# Fitting a minibinder to a DNA repair methyltransferase

How does a small helical protein hold a surface where charged side chains, aromatic rings and exposed backbone lie side by side? Greasy groups gain from being buried, while polar groups give up water and need a new partner in return. This site, on methylated-DNA--protein-cysteine methyltransferase from an Actinomycetes bacterium, mixes both kinds of chemistry.

Target sequence: MAKALIDTPIGALTVIANDVGVCRVWFGDLNENATGTAVADAHLETALTQLREYFDGERTSFDVTIDRSGRAGFRGEVLDALETVSFGQTTTYGDLAARAGRPKAARAVGSAMATNPIAIIVPCHRVLPTGGGVGQFGGGVPAKEWLLRREGSLD

Starting binder, a 77-residue minibinder: SLAEELRGMTLDQAKNMIRMAVEGYEEEEEYPPVEEINRLLDREEMSAADLRAFLDARPDFEDPEFQRALREWLRRR

A model of the two together, with the target as the first chain:
């Protein structure tokens, strides 16, 4: 697998790609960059470029190949539905459950969001609690607030 | 597997993951309010053992694979 660390306004992110595409965007500092095959390195380079553009305010959507091979069952349906939530828009856990075909399964949406392997590119930061407020985020609340402000969804 | 995907997770990341997972419960009356859960997770420095006790006192999430993976991650701590 190809992997690299990128510094961002929300902290360090680790980006990982395989021959299929980007398979992880993870919060935190992993110890070592690594090269993969030429194909995996190309997927990684494209993702790093577009993430930098996103954080610099120059990009509002990603044109990155991601590895969806781990998407099975309702968790897979939730992550597929999440990809339809565009830059500058938000949704709720309940609404996303309905979009994924099980309107009463908001708890399962919670665990699907918590385990999203490809943060930001698959936009779990756009999912908010129904009762208001920004809610929680795998990268922490300050990171979520930054992303939402960047996207115009939070003042 | 999900357990393998979580291998490198820190304790703070595990807390954030739990906080995000429980927000799906916000309309559920059978669990403590989400605010109460977040307050419990924020109390003092929780060890891995404290987090395990917290999870043992709660019903399973609606994702048995997630529950199993998180408990396996805790077992290694």
């Amino acid at each position: 697998m190809a992997k690299a660390l990128i510094d961002t306004p929300i902290g360090a992110l680790t980006v990982i790609a395989n021959d299929v595409g980007v398979c992880r965007v993870w919060f935190g500092d992993l110890n070592e960059n690594a090269t993969g095959t030429a194909v995996a390195d190309a997927h990684l380079e494209t993702a790093l470029t577009q993430l930098r553009e996103y954080f610099d305010g120059e990009r509002t959507s990603f044109d990155v190949t991601i590895d969806r091979s781990g998407r099975a069952g309702f968790r897979g349906e939730v992550l597929d539905a999440l990809e339809t939530v565009s830059f500058g828009q938000t949704t709720t856990y309940g609404d996303l459950a309905a979009r994924a075909g099980r309107p009463k399964a908001a708890r399962a949406v919670g665990s699907a969001m918590a385990t999203n392997p490809i943060a930001i590119i698959v936009p779990c930061h756009r999912v908010l609690p129904t009762g208001g407020g920004v809610g929680q985020f795998g990268g922490g609340v300050p990171a979520k607030e930054w992303l939402l402000r960047r996207e115009g969804s939070l003042d | 597997s999900l357990a393998e995907e979580l291998r490198g997770m820190t304790l703070d990341q595990a807390k954030n993951m739990i906080r995000m997972a429980v927000e799906g419960y916000e309309e559920e009356e059978e669990y403590p309010p989400v605010e109460e859960i977040n307050r419990l997770l924020d109390r003092e420095e929780m060890s891995a053992a404290d987090l395990r006790a917290f999870l043992d006192a709660r019903p399973d999430f609606e994702d048995p694979e997630f529950q199993r993976a998180l408990r396996e991650w805790l077992r290694r701590r």

All structures and binding outcomes here are computed, not measured. Every swap is made in the binder, and each variant is compared with the parent sequence, the best design up to that point.

## L2A and R19W

L2, in the binder's first helix, rests on the target's T115, and R19, in the second, lies against target Q136. Is the binder worse after L2A and R19W?

Prediction: Yes, it binds far worse.

No reliable bound arrangement emerges. Shrinking the leucine may remove packing, or the bulky tryptophan may fit poorly.

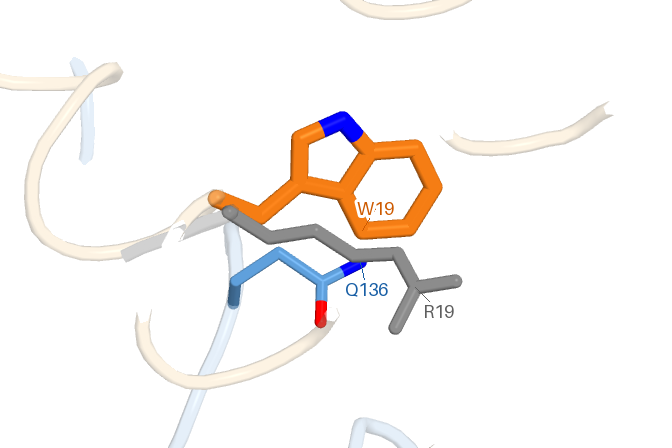
R19W beside target Q136, with the old side chain gray, the new one orange and target residues blue. These views use one predicted model apiece and draw its polar contacts as dashes; the text follows the consensus of the predictions, so the two can differ.

## M20I

M20, midway along the second helix, nestles among target M113, A114, C124, Q136 and F137. Is M20I likely to gain or lose affinity?

Prediction: It is likely to gain affinity.

Isoleucine keeps these neighbors except C124, while binder N16 stops packing against target G138. A shorter, stiffer hydrophobic side chain may cost less to hold in place. M20I enters the parent sequence.

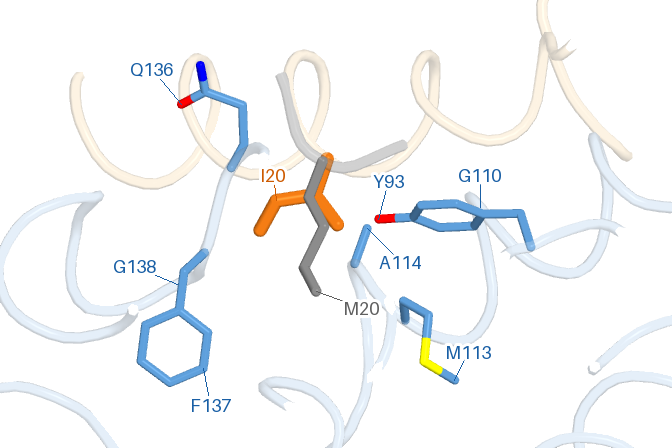
M20I among target Y93, M113, A114, Q136 and F137.

## M9L, E23L and G24L

Binder loop residue M9 leans on target W26. In the second helix, E23 hydrogen-bonds to target Y93 and the Q136 backbone, and G24 makes a backbone hydrogen bond with target R107. How do leucines at all three positions alter the interaction?

Prediction: It is greatly diminished.

The model cannot place this variant with confidence. Leucine lacks glutamate's hydrogen-bonding groups and needs much more room than glycine, though no single swap can be blamed.

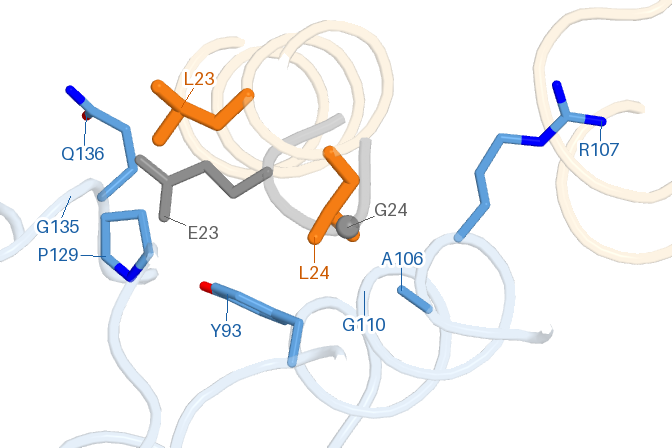
E23L and G24L near target Y93, R107 and Q136.

## E23V

Besides its hydrogen bonds, binder E23 packs along target Y93, G135 and Q136. Does E23V alone make a worse binder?

Prediction: Yes, it binds worse.

Valine touches target Y93, P129 and Q136 but forms neither hydrogen bond. Its small hydrocarbon surface apparently cannot repay that loss.

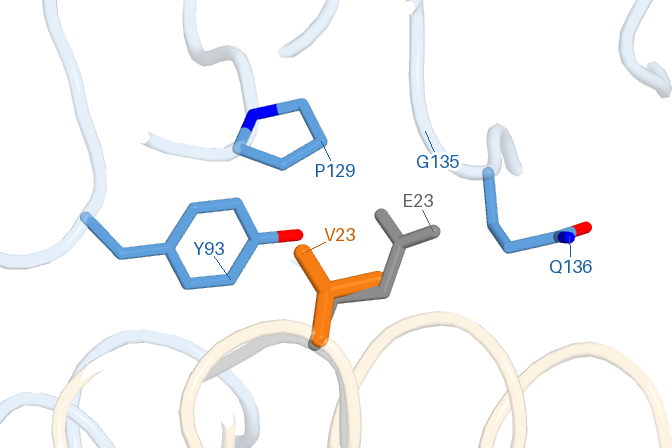
E23V beside target Y93, P129, G135 and Q136.

## Y25E

Y25, late in the second helix, lies against target R107. Should Y25E gain or lose affinity?

Prediction: It is likely to lose a great deal.

Glutamate still touches the arginine, but no salt bridge appears despite the opposite charges. This position may value an uncharged surface for the arginine to lie on.

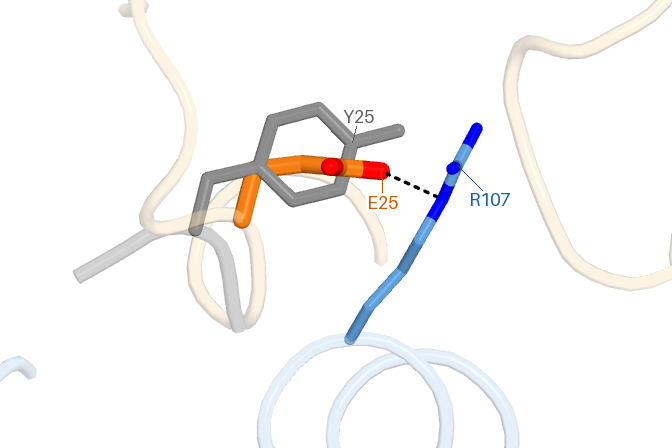
Y25E beside target R107.

## M9F and A21M

Binder M9 contacts target W26, while A21, in the second helix, only grazes target R107, G110, S111 and A114. What do M9F and A21M do to the interaction?

Prediction: It is diminished.

F9 stays on W26 and M21 presses against G110 and S111, but binder F66 loses target S111. Methionine may crowd this stretch of target helix, although the phenylalanine could equally be responsible.

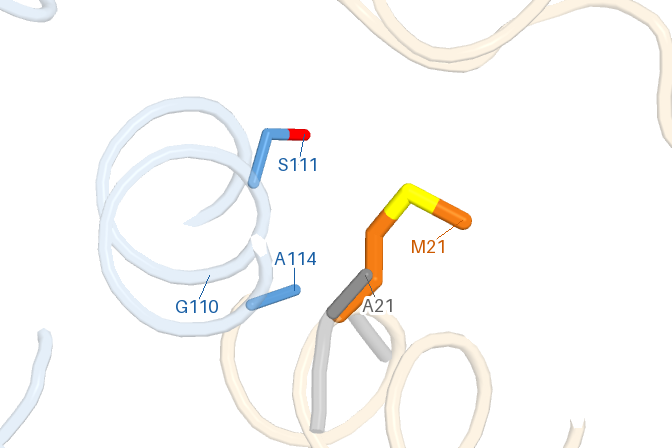
A21M facing target G110, S111 and A114.

## A21I, E23Y and E62P

Binder A21 skims the target, E23 bonds to target Y93 and Q136, and loop residue E62 hydrogen-bonds to target S111. Is the binder worse with A21I, E23Y and E62P?

Prediction: No, it binds about the same.

I21 meets target A114, and Y23 spreads over Y93, P129, G135 and Q136. Added packing may offset the hydrogen bonds lost at binder positions 23, 62 and elsewhere. The parent sequence stays unchanged.

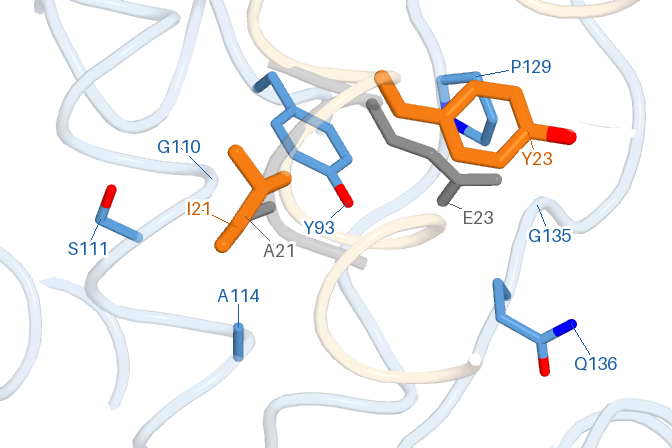
E23Y and A21I near target Y93, A114, P129 and Q136.

## A21T, G24A and E27D

Along the second helix, A21 brushes the target, G24 bonds through its backbone to target R107, and E27 has no lasting partner. Do A21T, G24A and E27D raise or lower affinity?

Prediction: The variant is likely to gain affinity.

T21 settles on target S111, A24 meets Y93, and D27 hydrogen-bonds to T130 and the G94 backbone. Binder I20 trades target M113 for Y93 and G110. Aspartate's shorter reach may suit these partners, and alanine generally steadies a helix better than glycine. All three swaps carry forward and share the credit.

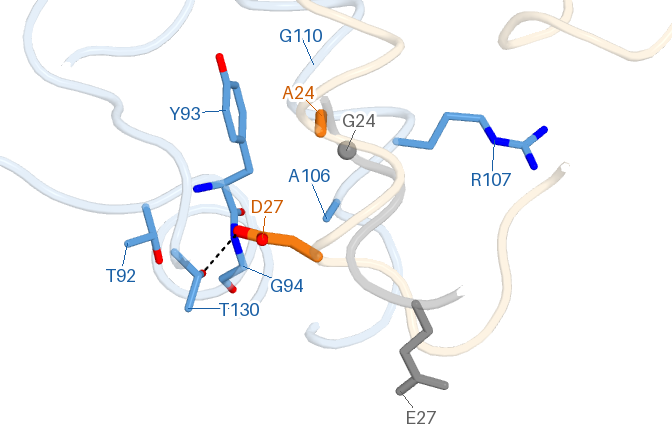
E27D and G24A near target Y93, G94 and T130, with the old binder laid onto the new pose.

## L6V

L6, in the first helix, has no persistent target contact. How does L6V change the interaction?

Prediction: It is diminished.

Valine just grazes target W26, and the small shifts elsewhere do not explain the loss. Its lower helix propensity may matter.

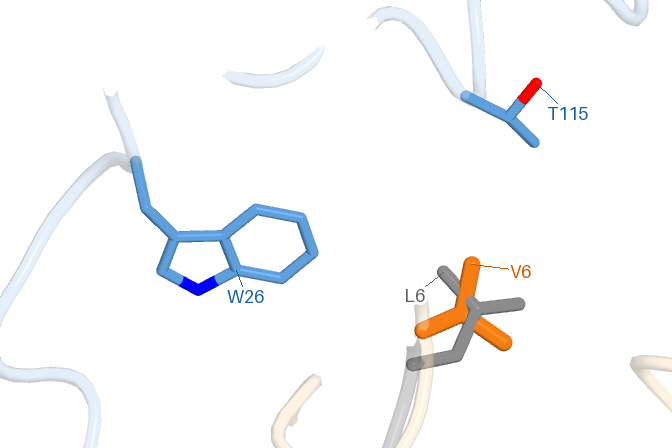
L6V with target W26 and T115.

## E23R and E65R

Binder E23 retains its bonds to target Y93 and Q136, and E65, in the fifth helix, is in faint contact with target R75. Is the binder worse with arginine at both positions?

Prediction: Yes, it binds far worse.

No dependable complex is modelled. Both swaps reverse a charge against a site rich in basic residues, so repulsion is plausible.

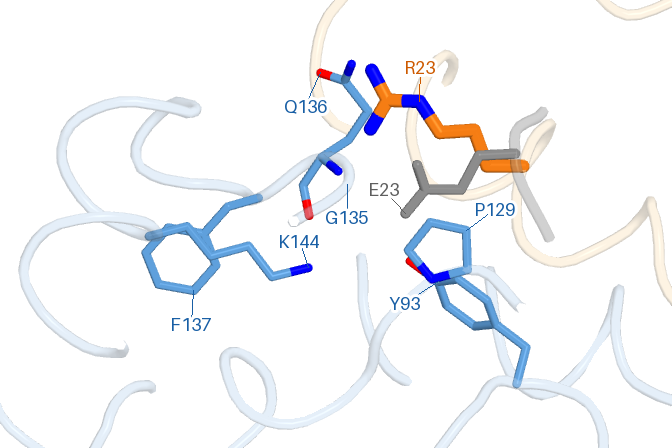
E23R near target Y93, Q136 and K144, with the variant laid onto the earlier design's pose.

## E23N, E28D and P32K

Binder E23 spans target Y93 and Q136. In the following loop, E28 hydrogen-bonds to the backbone of target A106 and R107, while P32 has no regular partner. Is affinity likely to rise or fall with E23N, E28D and P32K?

Prediction: It is likely to fall sharply.

N23 keeps only its packing on Q136, and neither D28 nor K32 holds the target. The shorter side chains at 23 and 28 probably fall short of their former partners.

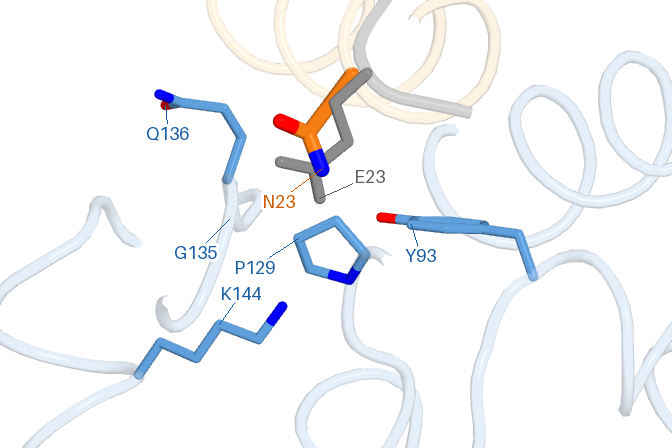
E23N with target Y93, P129, G135 and Q136.

## E23A and E29H

Binder E23 packs and hydrogen-bonds between target Y93 and Q136, whereas loop residue E29 hardly reaches target K104. How do E23A and E29H affect the interaction?

Prediction: It is diminished.

A23 only skims the glutamate's former neighbors, H29 finds no steady partner, and binder I20 loses target Y93 and G110. Stripping back position 23 is a likely contributor.

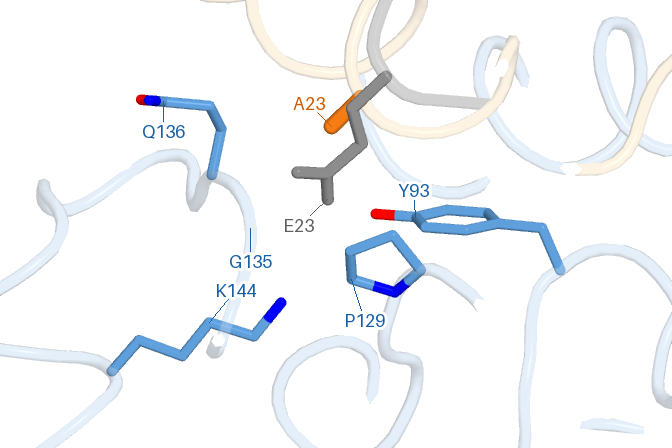
E23A with target Y93, P129, G135 and Q136.

## F66Y

F66, in the fifth helix, rests on target T115. Does F66Y make a worse binder?

Prediction: Yes, it binds far worse.

Tyrosine touches both S111 and T115, while binder T21 and D63 lose S111. The added hydroxyl gains no hydrogen bond to the target and may be costly to accommodate.

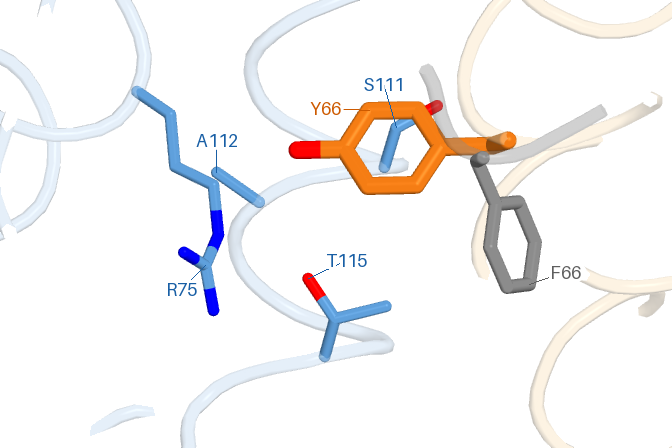
F66Y near target R75, S111 and T115.

## E5P and Y25M

E5, in the first helix, makes a backbone hydrogen bond to target R24 and a salt bridge with R75. Binder Y25 covers target R107. Would E5P with Y25M gain or lose affinity?

Prediction: It is likely to gain affinity.

P5 gives up the salt bridge, keeps the backbone bond and packs on target T115. Binder L2 now reaches R75, R7 bonds to R24 through its backbone, and M25 stays against R107. Proline may reseat the start of the chain while methionine preserves an uncharged surface, but their effects cannot be separated. Both join the parent sequence.

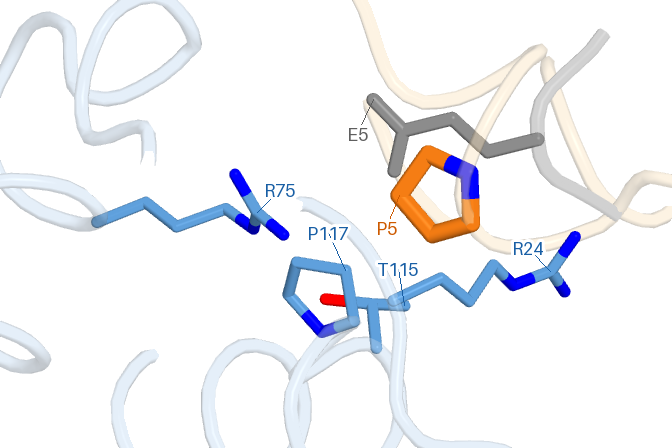
E5P near target R24, R75 and T115.

## R7Q and E23W

Binder loop residue R7 forms a salt bridge with target E32 and a backbone bond to the like-charged R24. Binder E23 still bonds to target Y93 and Q136. How do R7Q and E23W alter the interaction?

Prediction: It is diminished.

Q7 keeps the backbone bond but merely touches E32. W23 lies on target P129, G135 and Q136, losing Y93. The missing polar interactions probably outweigh any relief from repulsion.

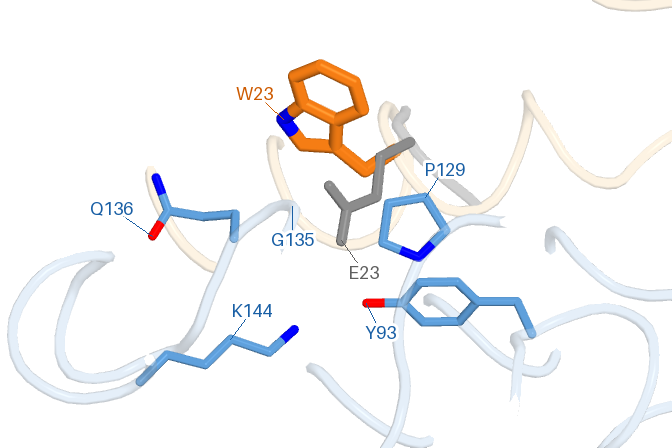
E23W with target Y93, P129, G135 and Q136.

## F66Y with P5 and M25 present

Binder F66 now contacts both S111 and T115 of the target. Is the binder worse after F66Y in this setting?

Prediction: Yes, it binds far worse.

Tyrosine keeps both neighbors, but binder T21 loses target G110 and S111, and M17 loses W26. The repeated result suggests that the hydroxyl unsettles nearby packing.

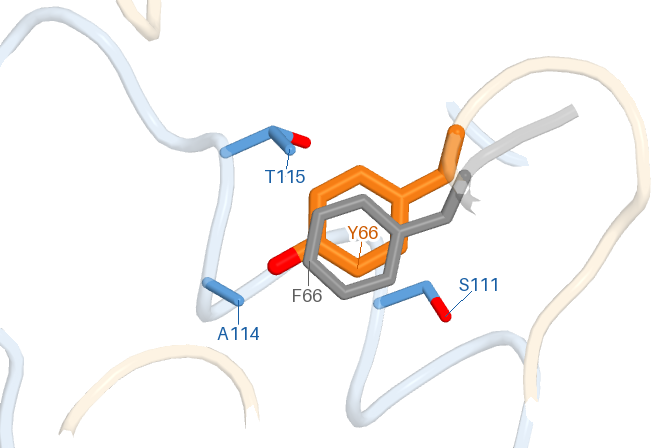
F66Y beside target S111, A114 and T115.

## P5E, R7E and I20F

Binder P5 touches target R24 and T115, R7 pairs with target E32, and I20 sits among target Y93, G110, A114, Q136 and F137. Do P5E, R7E and I20F gain or lose affinity?

Prediction: The variant is likely to lose a great deal.

E5 regains the R75 salt bridge, but E7 disengages, F20 exchanges Y93 for M113, and binder Q13 loses target W26 and F27. Charge reversal near E32 and an oversized ring are both plausible causes.

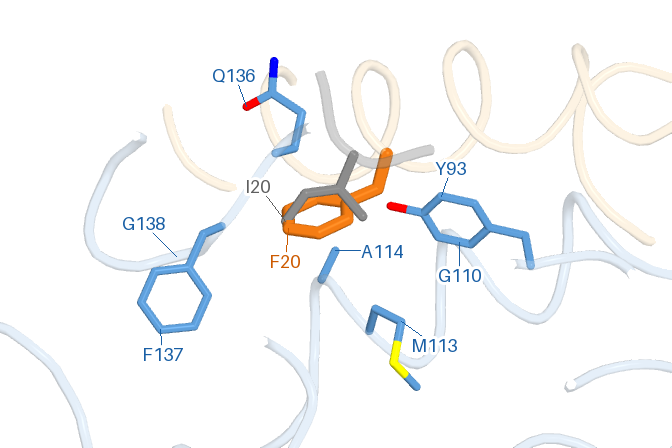
I20F among target Y93, G110, M113, A114, Q136 and F137.

## M25K, D27E and F61M

Binder M25 lies on target R107, D27 hydrogen-bonds to target G94 and T130, and loop residue F61 makes a backbone bond to R107. What becomes of the interaction with M25K, D27E and F61M?

Prediction: It is greatly diminished.

K25 brings positive charge beside R107, E27 keeps T130 but loses G94, and M61 loses steady contact. Any of these could contribute.

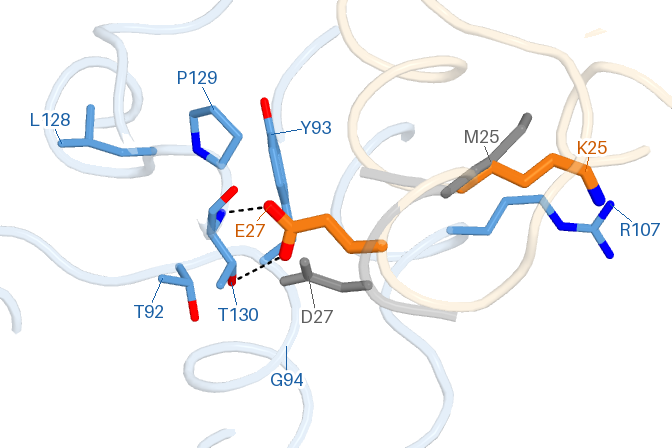
D27E and M25K near target G94, R107 and T130.

## R19L and E62D

Binder R19 runs along target Q136, and E62 is at the fringe of target R107. Is the binder worse after R19L and E62D?

Prediction: Yes, it binds far worse.

L19 still packs on Q136, and D62 grazes R107 and A108. These contacts do not explain so large a loss.

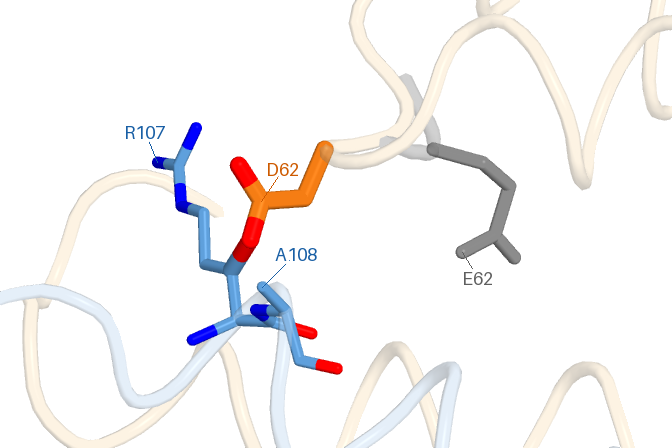
E62D near target R107 and A108.

## What this target wants

The best design carries E5P, M20I, A21T, G24A, Y25M and E27D. It is predicted to bind far better than the start, with a confidently modelled interface.

Final sequence: SLAEPLRGMTLDQAKNMIRITVEAMEDEEEYPPVEEINRLLDREEMSAADLRAFLDARPDFEDPEFQRALREWLRRR

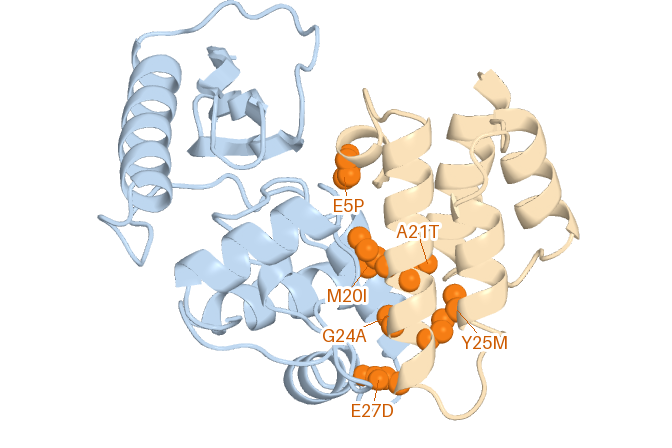
The whole final complex, target pale blue and binder pale orange, with side chains that differ from the start as orange spheres.

The predictions favor an interface carried by the binder's second helix. Position 20 suits a compact hydrophobe, isoleucine, against target A114 and F137. Position 23 suits glutamate, which bonds to target Y93 and the Q136 backbone; only tyrosine, accompanied by other swaps, breaks even. Small T21 and A24, together with D27 reaching target G94 and T130, are favored as a set. Position 25 does best uncharged against target R107, which binder E28 and F61 also hold.

At the edges, the favored design keeps L2 and P5 on target T115, leucine at 6, R7 paired with target E32, and phenylalanine at 66. The clearest things to avoid are tyrosine at 66, glutamate at 25, and valine at 6 or 23. Replacing R19 or adding positive charge near the target's arginines also looks unfavorable, although those swaps appear only in combination.